Binding this site on an Enterobacterales lysozyme means covering a largely helical surface where aliphatic and aromatic side chains lie among charged ones. A binder has to bury the greasy parts without stranding a charge. All structures and binding outcomes here come from computation, not experiment.

Target sequence: MTEAIQKEYTKKECDVLLDKTLYKYTIVLNNLPVMPVSTTVGFLDFAYNAGINAANNSTVKKRLAEGNYVQASKAVLQWRYVSQKKPDYSKGRWEHRNGKYYYDCSQYHQGKPNKLCYGLYTRRLMESELLAGTMTNKEEIQSYIHRFGK

Starting design, an 82-residue, three-helix minibinder: MEEFLKFLKALGFKNEEELEDEFYDLLKFLELSQKMQQLKKEGGSDSEKEYEKHKKEQEKVKEKMKKKKKEKIEEKEKKKKQ

Computed backbone of the complex, before any changes:
């Protein structure tokens, strides 16, 4: 009795969560052609990290819709900034726009990257390489993701 | 790096080895969604038949994903009770 009730409840919750997740990512790929596997993986990672609305309105998606995977790979690199209300000049250069300060996470300052956000830039590099569509098999993609997962 | 691992965990992948089957099931599901979208725009009786073929295949993929997820949940609960 208890195990049967628990299984039914867990099954229902699992189905709802999976359906919701699948729906989110079908929207991300709306109006895109069938793409190379690596390109799809790169865009899904970008959408997850930057947000589905941001990805849907991005130049990255526009280039993918045009079949311009190399240009999409370049466009994703533009998503390497973080912002805050006050700059911390001990970390390097900041650009002031619209009441906020923007920091390019790819920069080195005094020979060192900003450890708190350099990972954003390396993530964009991973997404850029995947978007270009040069990795066409499962083993290549898995190996590449593993290197960045460390 | 941590963000990509969070993405994989949200989809039910726990490590690189699980990435192979479950992640590619997701990619297959999404590919079928794209094909169905294109066929819906084209229309016609042949496109409707192909749409239904893809829909049936997509449901099989989704049921595979659901079954795999539930097996992992049941496996974890058995280990807790031991």
């Amino acid at each position: 009795m208890t195990e049967a009730i628990q299984k039914e409840y867990t099954k229902k919750e699992c189905d709802v969560l999976l359906d919701k997740t699948l729906y989110k990512y079908t929207i991300v790929l709306n109006n895109l052609p069938v793409m190379p596997v690596s390109t799809t993986v790169g865009f899904l990672d970008f959408a997850y990290n930057a947000g589905i609305n941001a990805a849907n309105n991005s130049t990255v998606k526009k280039r993918l819709a045009e079949g311009n995977y190399v240009q999409a790979s370049k466009a994703v690199l533009q998503w390497r900034y973080v912002s805050q209300k006050k700059p911390d000049y001990s970390k390097g250069r900041w650009e002031h726009r619209n009441g906020k300060y923007y920091y390019d996470c790819s920069q080195y300052h005094q020979g060192k990257p900003n450890k708190l956000c350099y990972g954003l830039y390396t993530r964009r590099l991973m997404e850029s390489e995947l978007l270009a569509g040069t990795m066409t098999n499962k083993e290549e993609i898995q190996s590449y993701i593993h290197r960045f997962g460390k | 790096m941590e963000e990509f691992l969070k993405f994989l965990k949200a989809l039910g992948f726990k490590n690189e080895e699980e990435l192979e089957d479950e992640f590619y099931d997701l990619l297959k599901f999404l590919e079928l969604s794209q094909k169905m979208q294109q066929l819906k725009k084209e229309g016609g009786s042949d496109s409707e038949k192909e749409y239904e073929k893809h829909k049936k295949e997509q449901e099989k993929v989704k049921e595979k994903m659901k079954k795999k997820k539930k097996e992992k949940i049941e496996e974890k609960e058995k280990k807790k009770k031991q």

Each mutant is made from and compared with the template, the best design so far. Substitutions always refer to the binder.

K70H + E74Y alters helix 3, where K70 lies against the like-charged target K11 and E74 has no stable partner. The mutant outperforms the starting design in silico and becomes the template. H70 stays against target K11 and hydrogen-bonds to target D15, while Y74 finds no lasting contact. Relief of charge repulsion is a plausible reason, though neither substitution is tested alone.

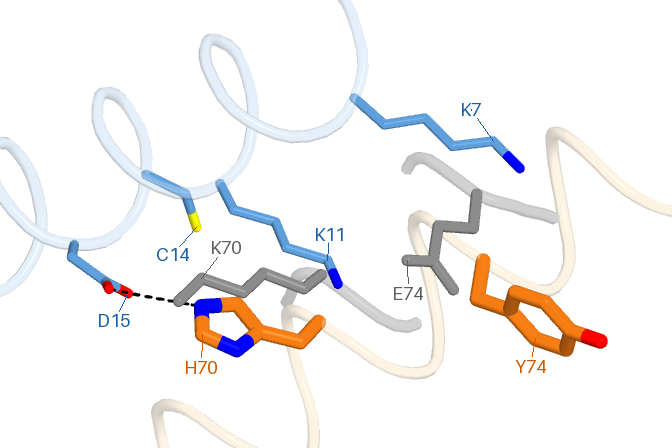
K70H + E74Y near target K7, K11, C14 and D15, with old side chains gray, new ones orange and target residues blue. Each close-up shows one of several predicted models, with close polar atoms joined by dashes; the description keeps to bonds found in a majority of the models.

K14N + Y74E replaces a loop lysine and the new tyrosine, neither in steady touch with the target. Predicted affinity is higher, and both are carried forward. N14 remains unengaged, but the restored E74 now forms a salt bridge with target K11. Glutamate may be more useful here once the nearby binder K70 is gone, although N14 could also contribute.

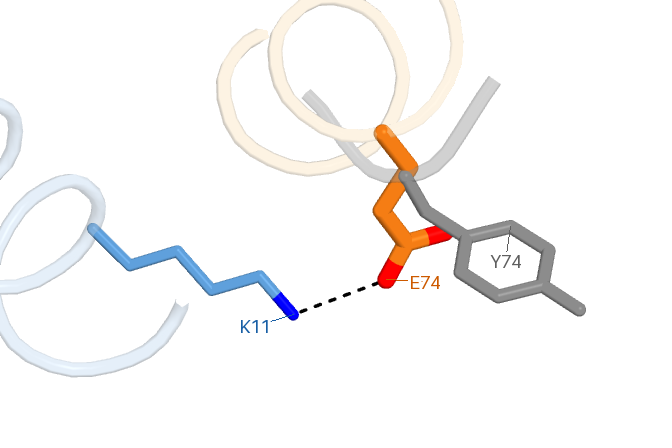
Y74E beside target K11.

F4K puts a charge in helix 1 where phenylalanine rests against target D45. It scores below the template. Rather than pairing with that aspartate, K4 lies against target I145 and H146, and binder F7 loses target Y25. The ring probably helps to seat this helix in the current pose.

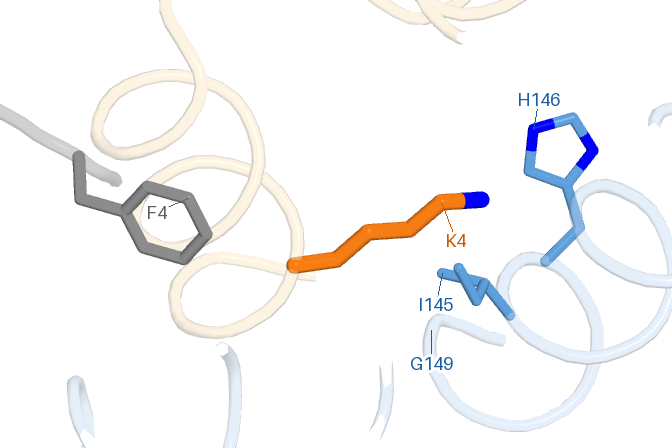
F4K near target I145, H146 and G149, with the old binder overlaid on the new pose.

E3L removes a glutamate that only grazes target Y48. Predicted affinity is about the same, so the template stays. L3 meets target R123 while the salt bridge from binder D21 to target K138 disappears, perhaps an even trade.

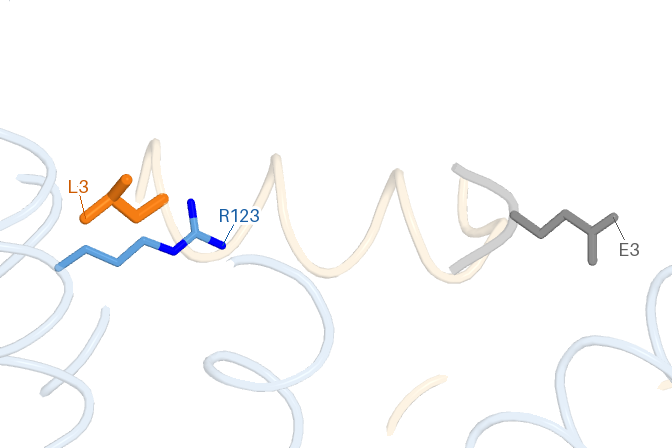
E3L beside target R123, with the old binder overlaid on the new pose.

M1Y + L30M changes the unengaged first residue and a helix 2 leucine nestled among target Y25, T26, L29 and L44. This mutant underperforms by a wide margin in silico. The model cannot place it reliably, so there are no new contacts to interpret. Disturbing a well-fitted leucine is one possible cause, but Y1 cannot be excluded.

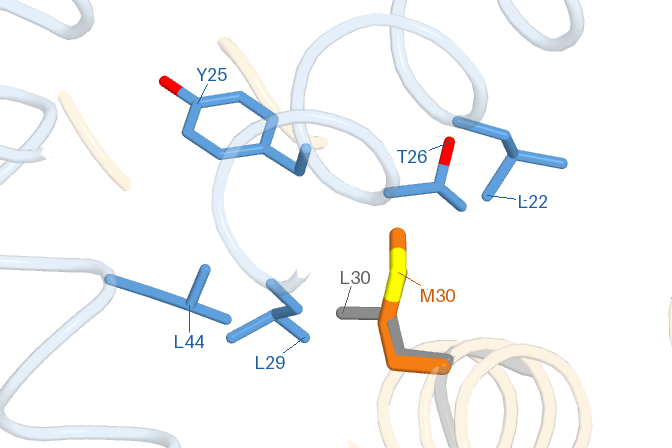
L30M among target L22, Y25, T26, L29 and L44.

F23M + F29M exchanges two helix 2 rings, which touch target V41 and L22 respectively, for flexible chains. Predicted affinity is much lower. M23 moves to target I145, M29 keeps target L22, and binder L30 loses target T26. Methionine may fill this hydrophobic surface less well at one or both positions.

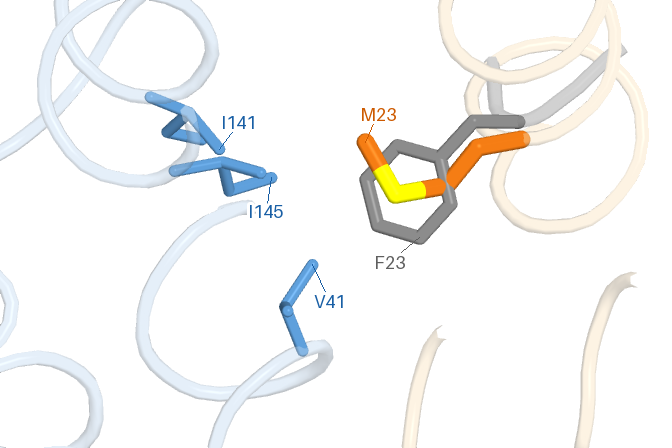
F23M near target V41, I141 and I145.

In L5N + K35M, the leucine has no regular target contact and the lysine just brushes target V34. The pair scores far below the template and yields no trustworthy binding pose. The old contacts do not explain this, though asparagine, a poor helix former, might unsettle helix 1.

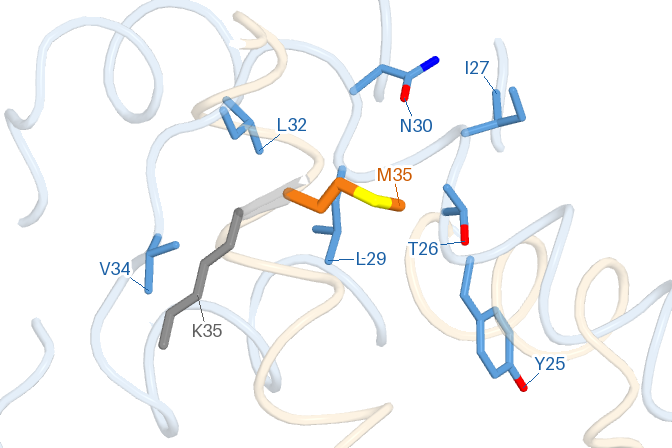
K35M near target Y25, T26, I27, L29, N30, L32 and V34, with the mutant overlaid on the earlier design's pose.

E16M + H70F replaces a glutamate lying against target H146 and the histidine that touches target K11 and bonds to target D15. The result is a large drop in predicted affinity. M16 reaches target M126 and I145, and F70 contacts target K7, T10 and K11 but cannot make the hydrogen bond. Binder K69 and I73 also lose contacts, so helix 3 may be less well seated, whichever substitution is responsible.

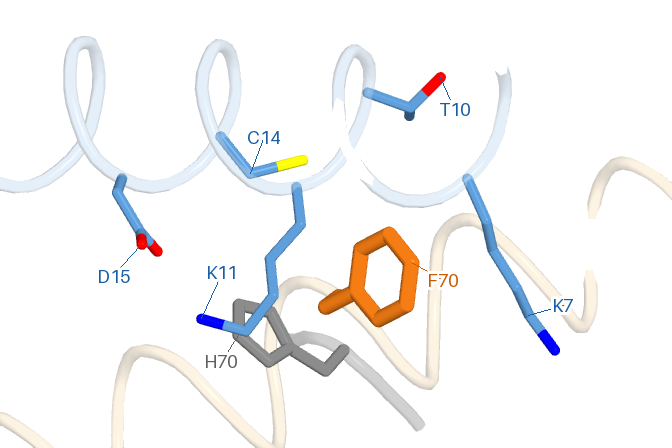
H70F near target K7, T10, K11, C14 and D15.

L5F + I73V enlarges the unengaged leucine and trims an isoleucine spanning target T10, K11 and C14. It scores level with the template and is not kept. F5 gains no steady partner, and the shorter V73 gives up only target C14, a loss that appears tolerable.

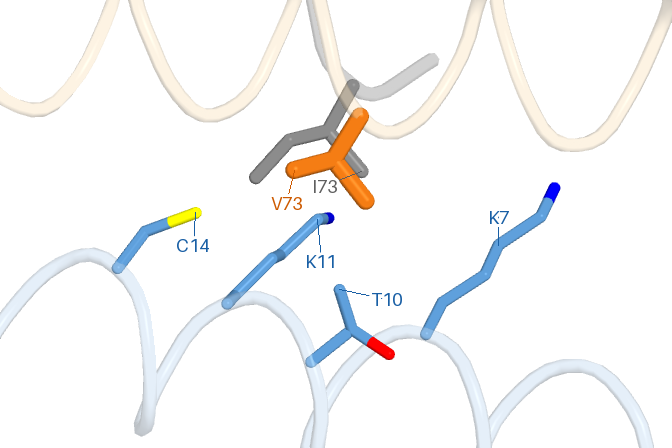
I73V near target K7, T10, K11 and C14.

S33A removes a hydroxyl in marginal contact with target T26. Predicted affinity is essentially unchanged, as is the template. Alanine is just as peripheral, suggesting that the hydroxyl adds little.

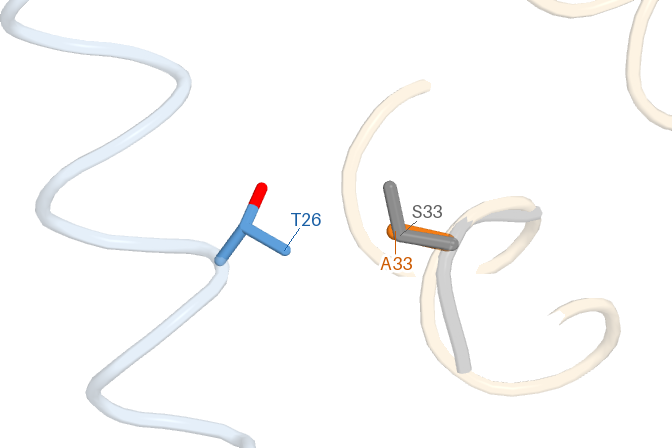
S33A beside target T26.

K69M takes the charge off a helix 3 side chain that lies against target C14. The mutant strongly outperforms the template in silico and replaces it. M69 covers both target C14 and L18, a nonpolar patch that probably suits a thioether better than an ammonium group. The pose also shifts: binder M1 settles onto target Y25 and V41, while binder F4 leaves target D45 and binder F7 leaves target Y25. The gain belongs to this one substitution, but may arise partly from the rearrangement.

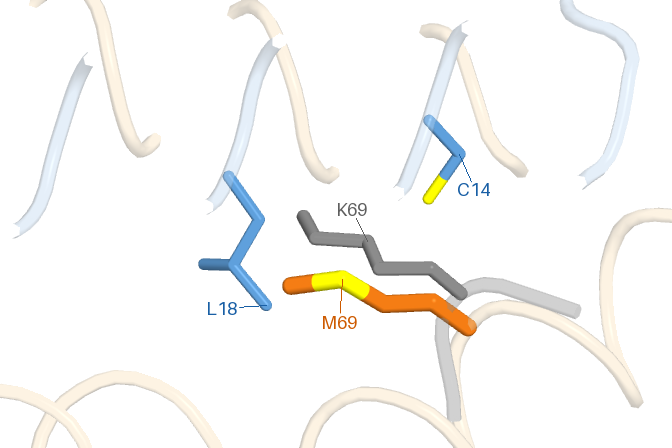
K69M beside target C14 and L18.

E2K + E20A removes two glutamates. In the shifted pose, E2 forms a salt bridge with target R123, bonds through its backbone to target Y144 and touches target F148, while E20 hydrogen-bonds to target Q142 and touches target I145. Predicted affinity is lower. K2 only skims target R123 and Y144, and A20 contacts target I141 and Q142 without the hydrogen bond. Either lost polar interaction could account for the decline.

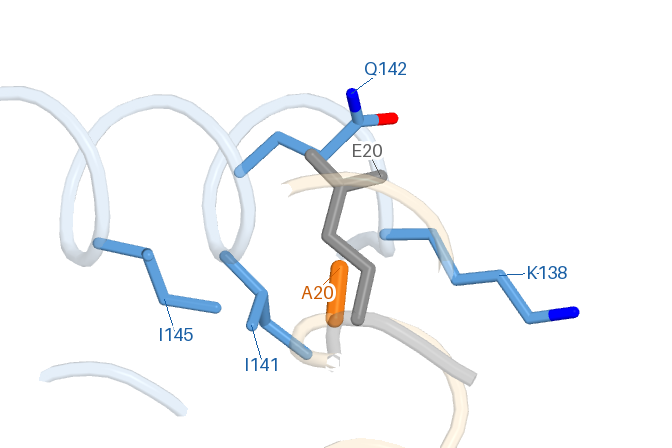
E20A near target K138, I141, Q142 and I145.

E2D + L30H shortens that same E2 and puts a polar ring in place of the leucine now resting on target Y25 and L29. It scores far below the template. D2 loses the salt bridge and merely grazes target Y48. H30 touches target L22, Y25 and L29, but binder M1 and E3 lose their hydrogen bonds to target Y25. Aspartate may be too short, histidine too polar, or both.

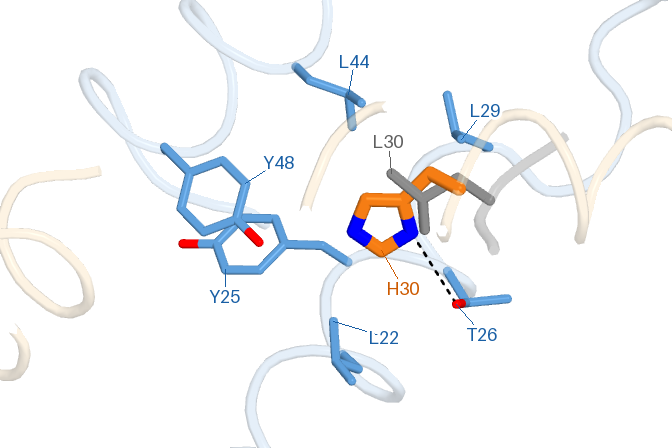
L30H among target L22, Y25, T26, L29, L44 and Y48.

L19V shrinks a helix 2 residue that leans on target I145. The mutant performs about as well as the template in silico and is set aside. Valine keeps the contact, so a smaller aliphatic group seems sufficient.

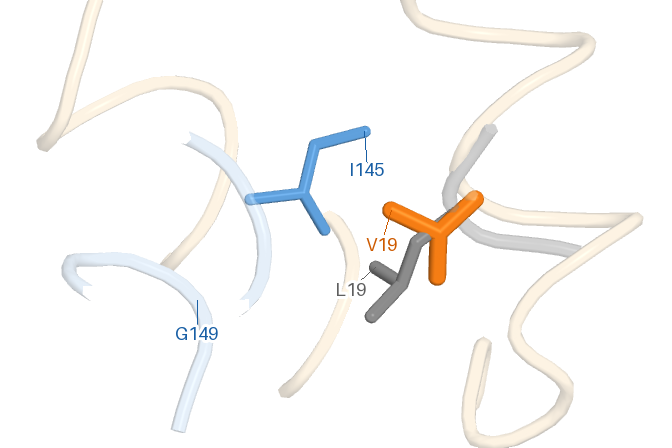
L19V near target I145 and G149.

F29E + K66F alters the ring on target L22 and the lysine along target D15 and L18. Predicted affinity hardly moves, and the template is retained. Both new side chains keep the old partners. Unless the effects cancel, position 29 needs no ring, which hints that position 23 mattered more in F23M + F29M.

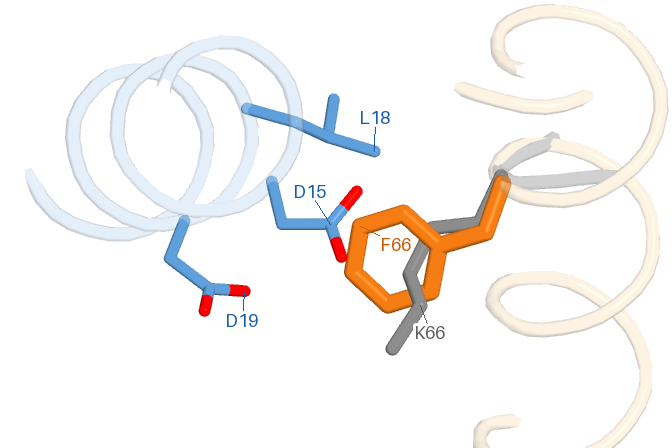
K66F near target D15, L18 and D19.

E2I + M65F replaces the glutamate paired with target R123 and a methionine touching target L18. This mutant underperforms in silico. I2 keeps target Y144 and F148 and adds a backbone bond to target D45, while F65 stays on target L18. Binder E3 takes over the salt bridge but abandons target Y25, and binder M1 loses its hydrogen bond there. That reshuffling may be the cost, although F65 could share the blame.

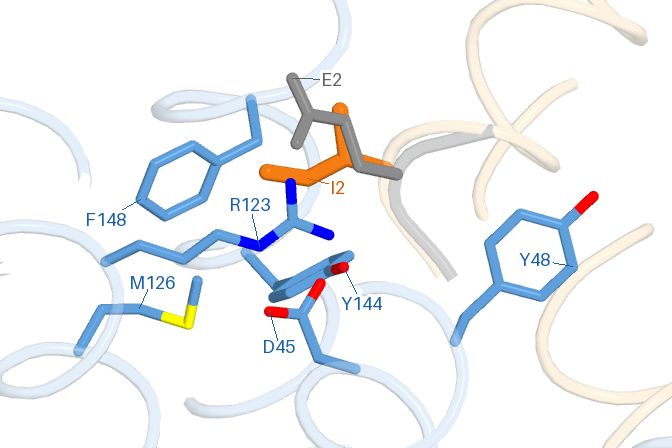
E2I near target D45, Y48, R123, M126, Y144 and F148.

The best design overall is the K69M mutant, which carries K14N + K69M + K70H relative to the start. It has a much higher predicted affinity than the starting design and a confidently modelled interface.

Final sequence: MEEFLKFLKALGFNNEEELEDEFYDLLKFLELSQKMQQLKKEGGSDSEKEYEKHKKEQEKVKEKMKKKMHEKIEEKEKKKKQ

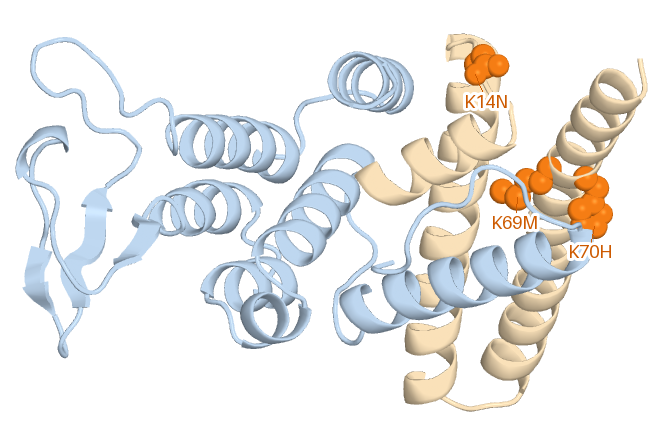
The final complex, with the target pale blue, the binder pale orange and side chains that differ from the start as orange spheres.

The predictions favor a hydrophobic contact surface bordered by matched polar groups. The clearest preference is for methionine over lysine at binder position 69, over target C14 and L18. Beside it, they favor H70 bonding to target D15 and E74 pairing with target K11. On helix 2, the best model places F23 against target V41, I141, Y144 and I145, and L30 against target Y25 and L29, with E20 bonding to target Q142. At the N-terminus, M1 and E3 hold target Y25, and E2 reaches target R123.

Every mutant altering binder position 2, 23 or 30 scores lower, though always with a second substitution, so keeping glutamate, phenylalanine and leucine there is prudent rather than proven. Binder positions 19, 29, 33, 66 and 73 appear to tolerate the changes tried. The models argue against lysine at binder position 4, at least in the earlier pose, and against positive charge facing target K11, R123 or the C14 and L18 patch.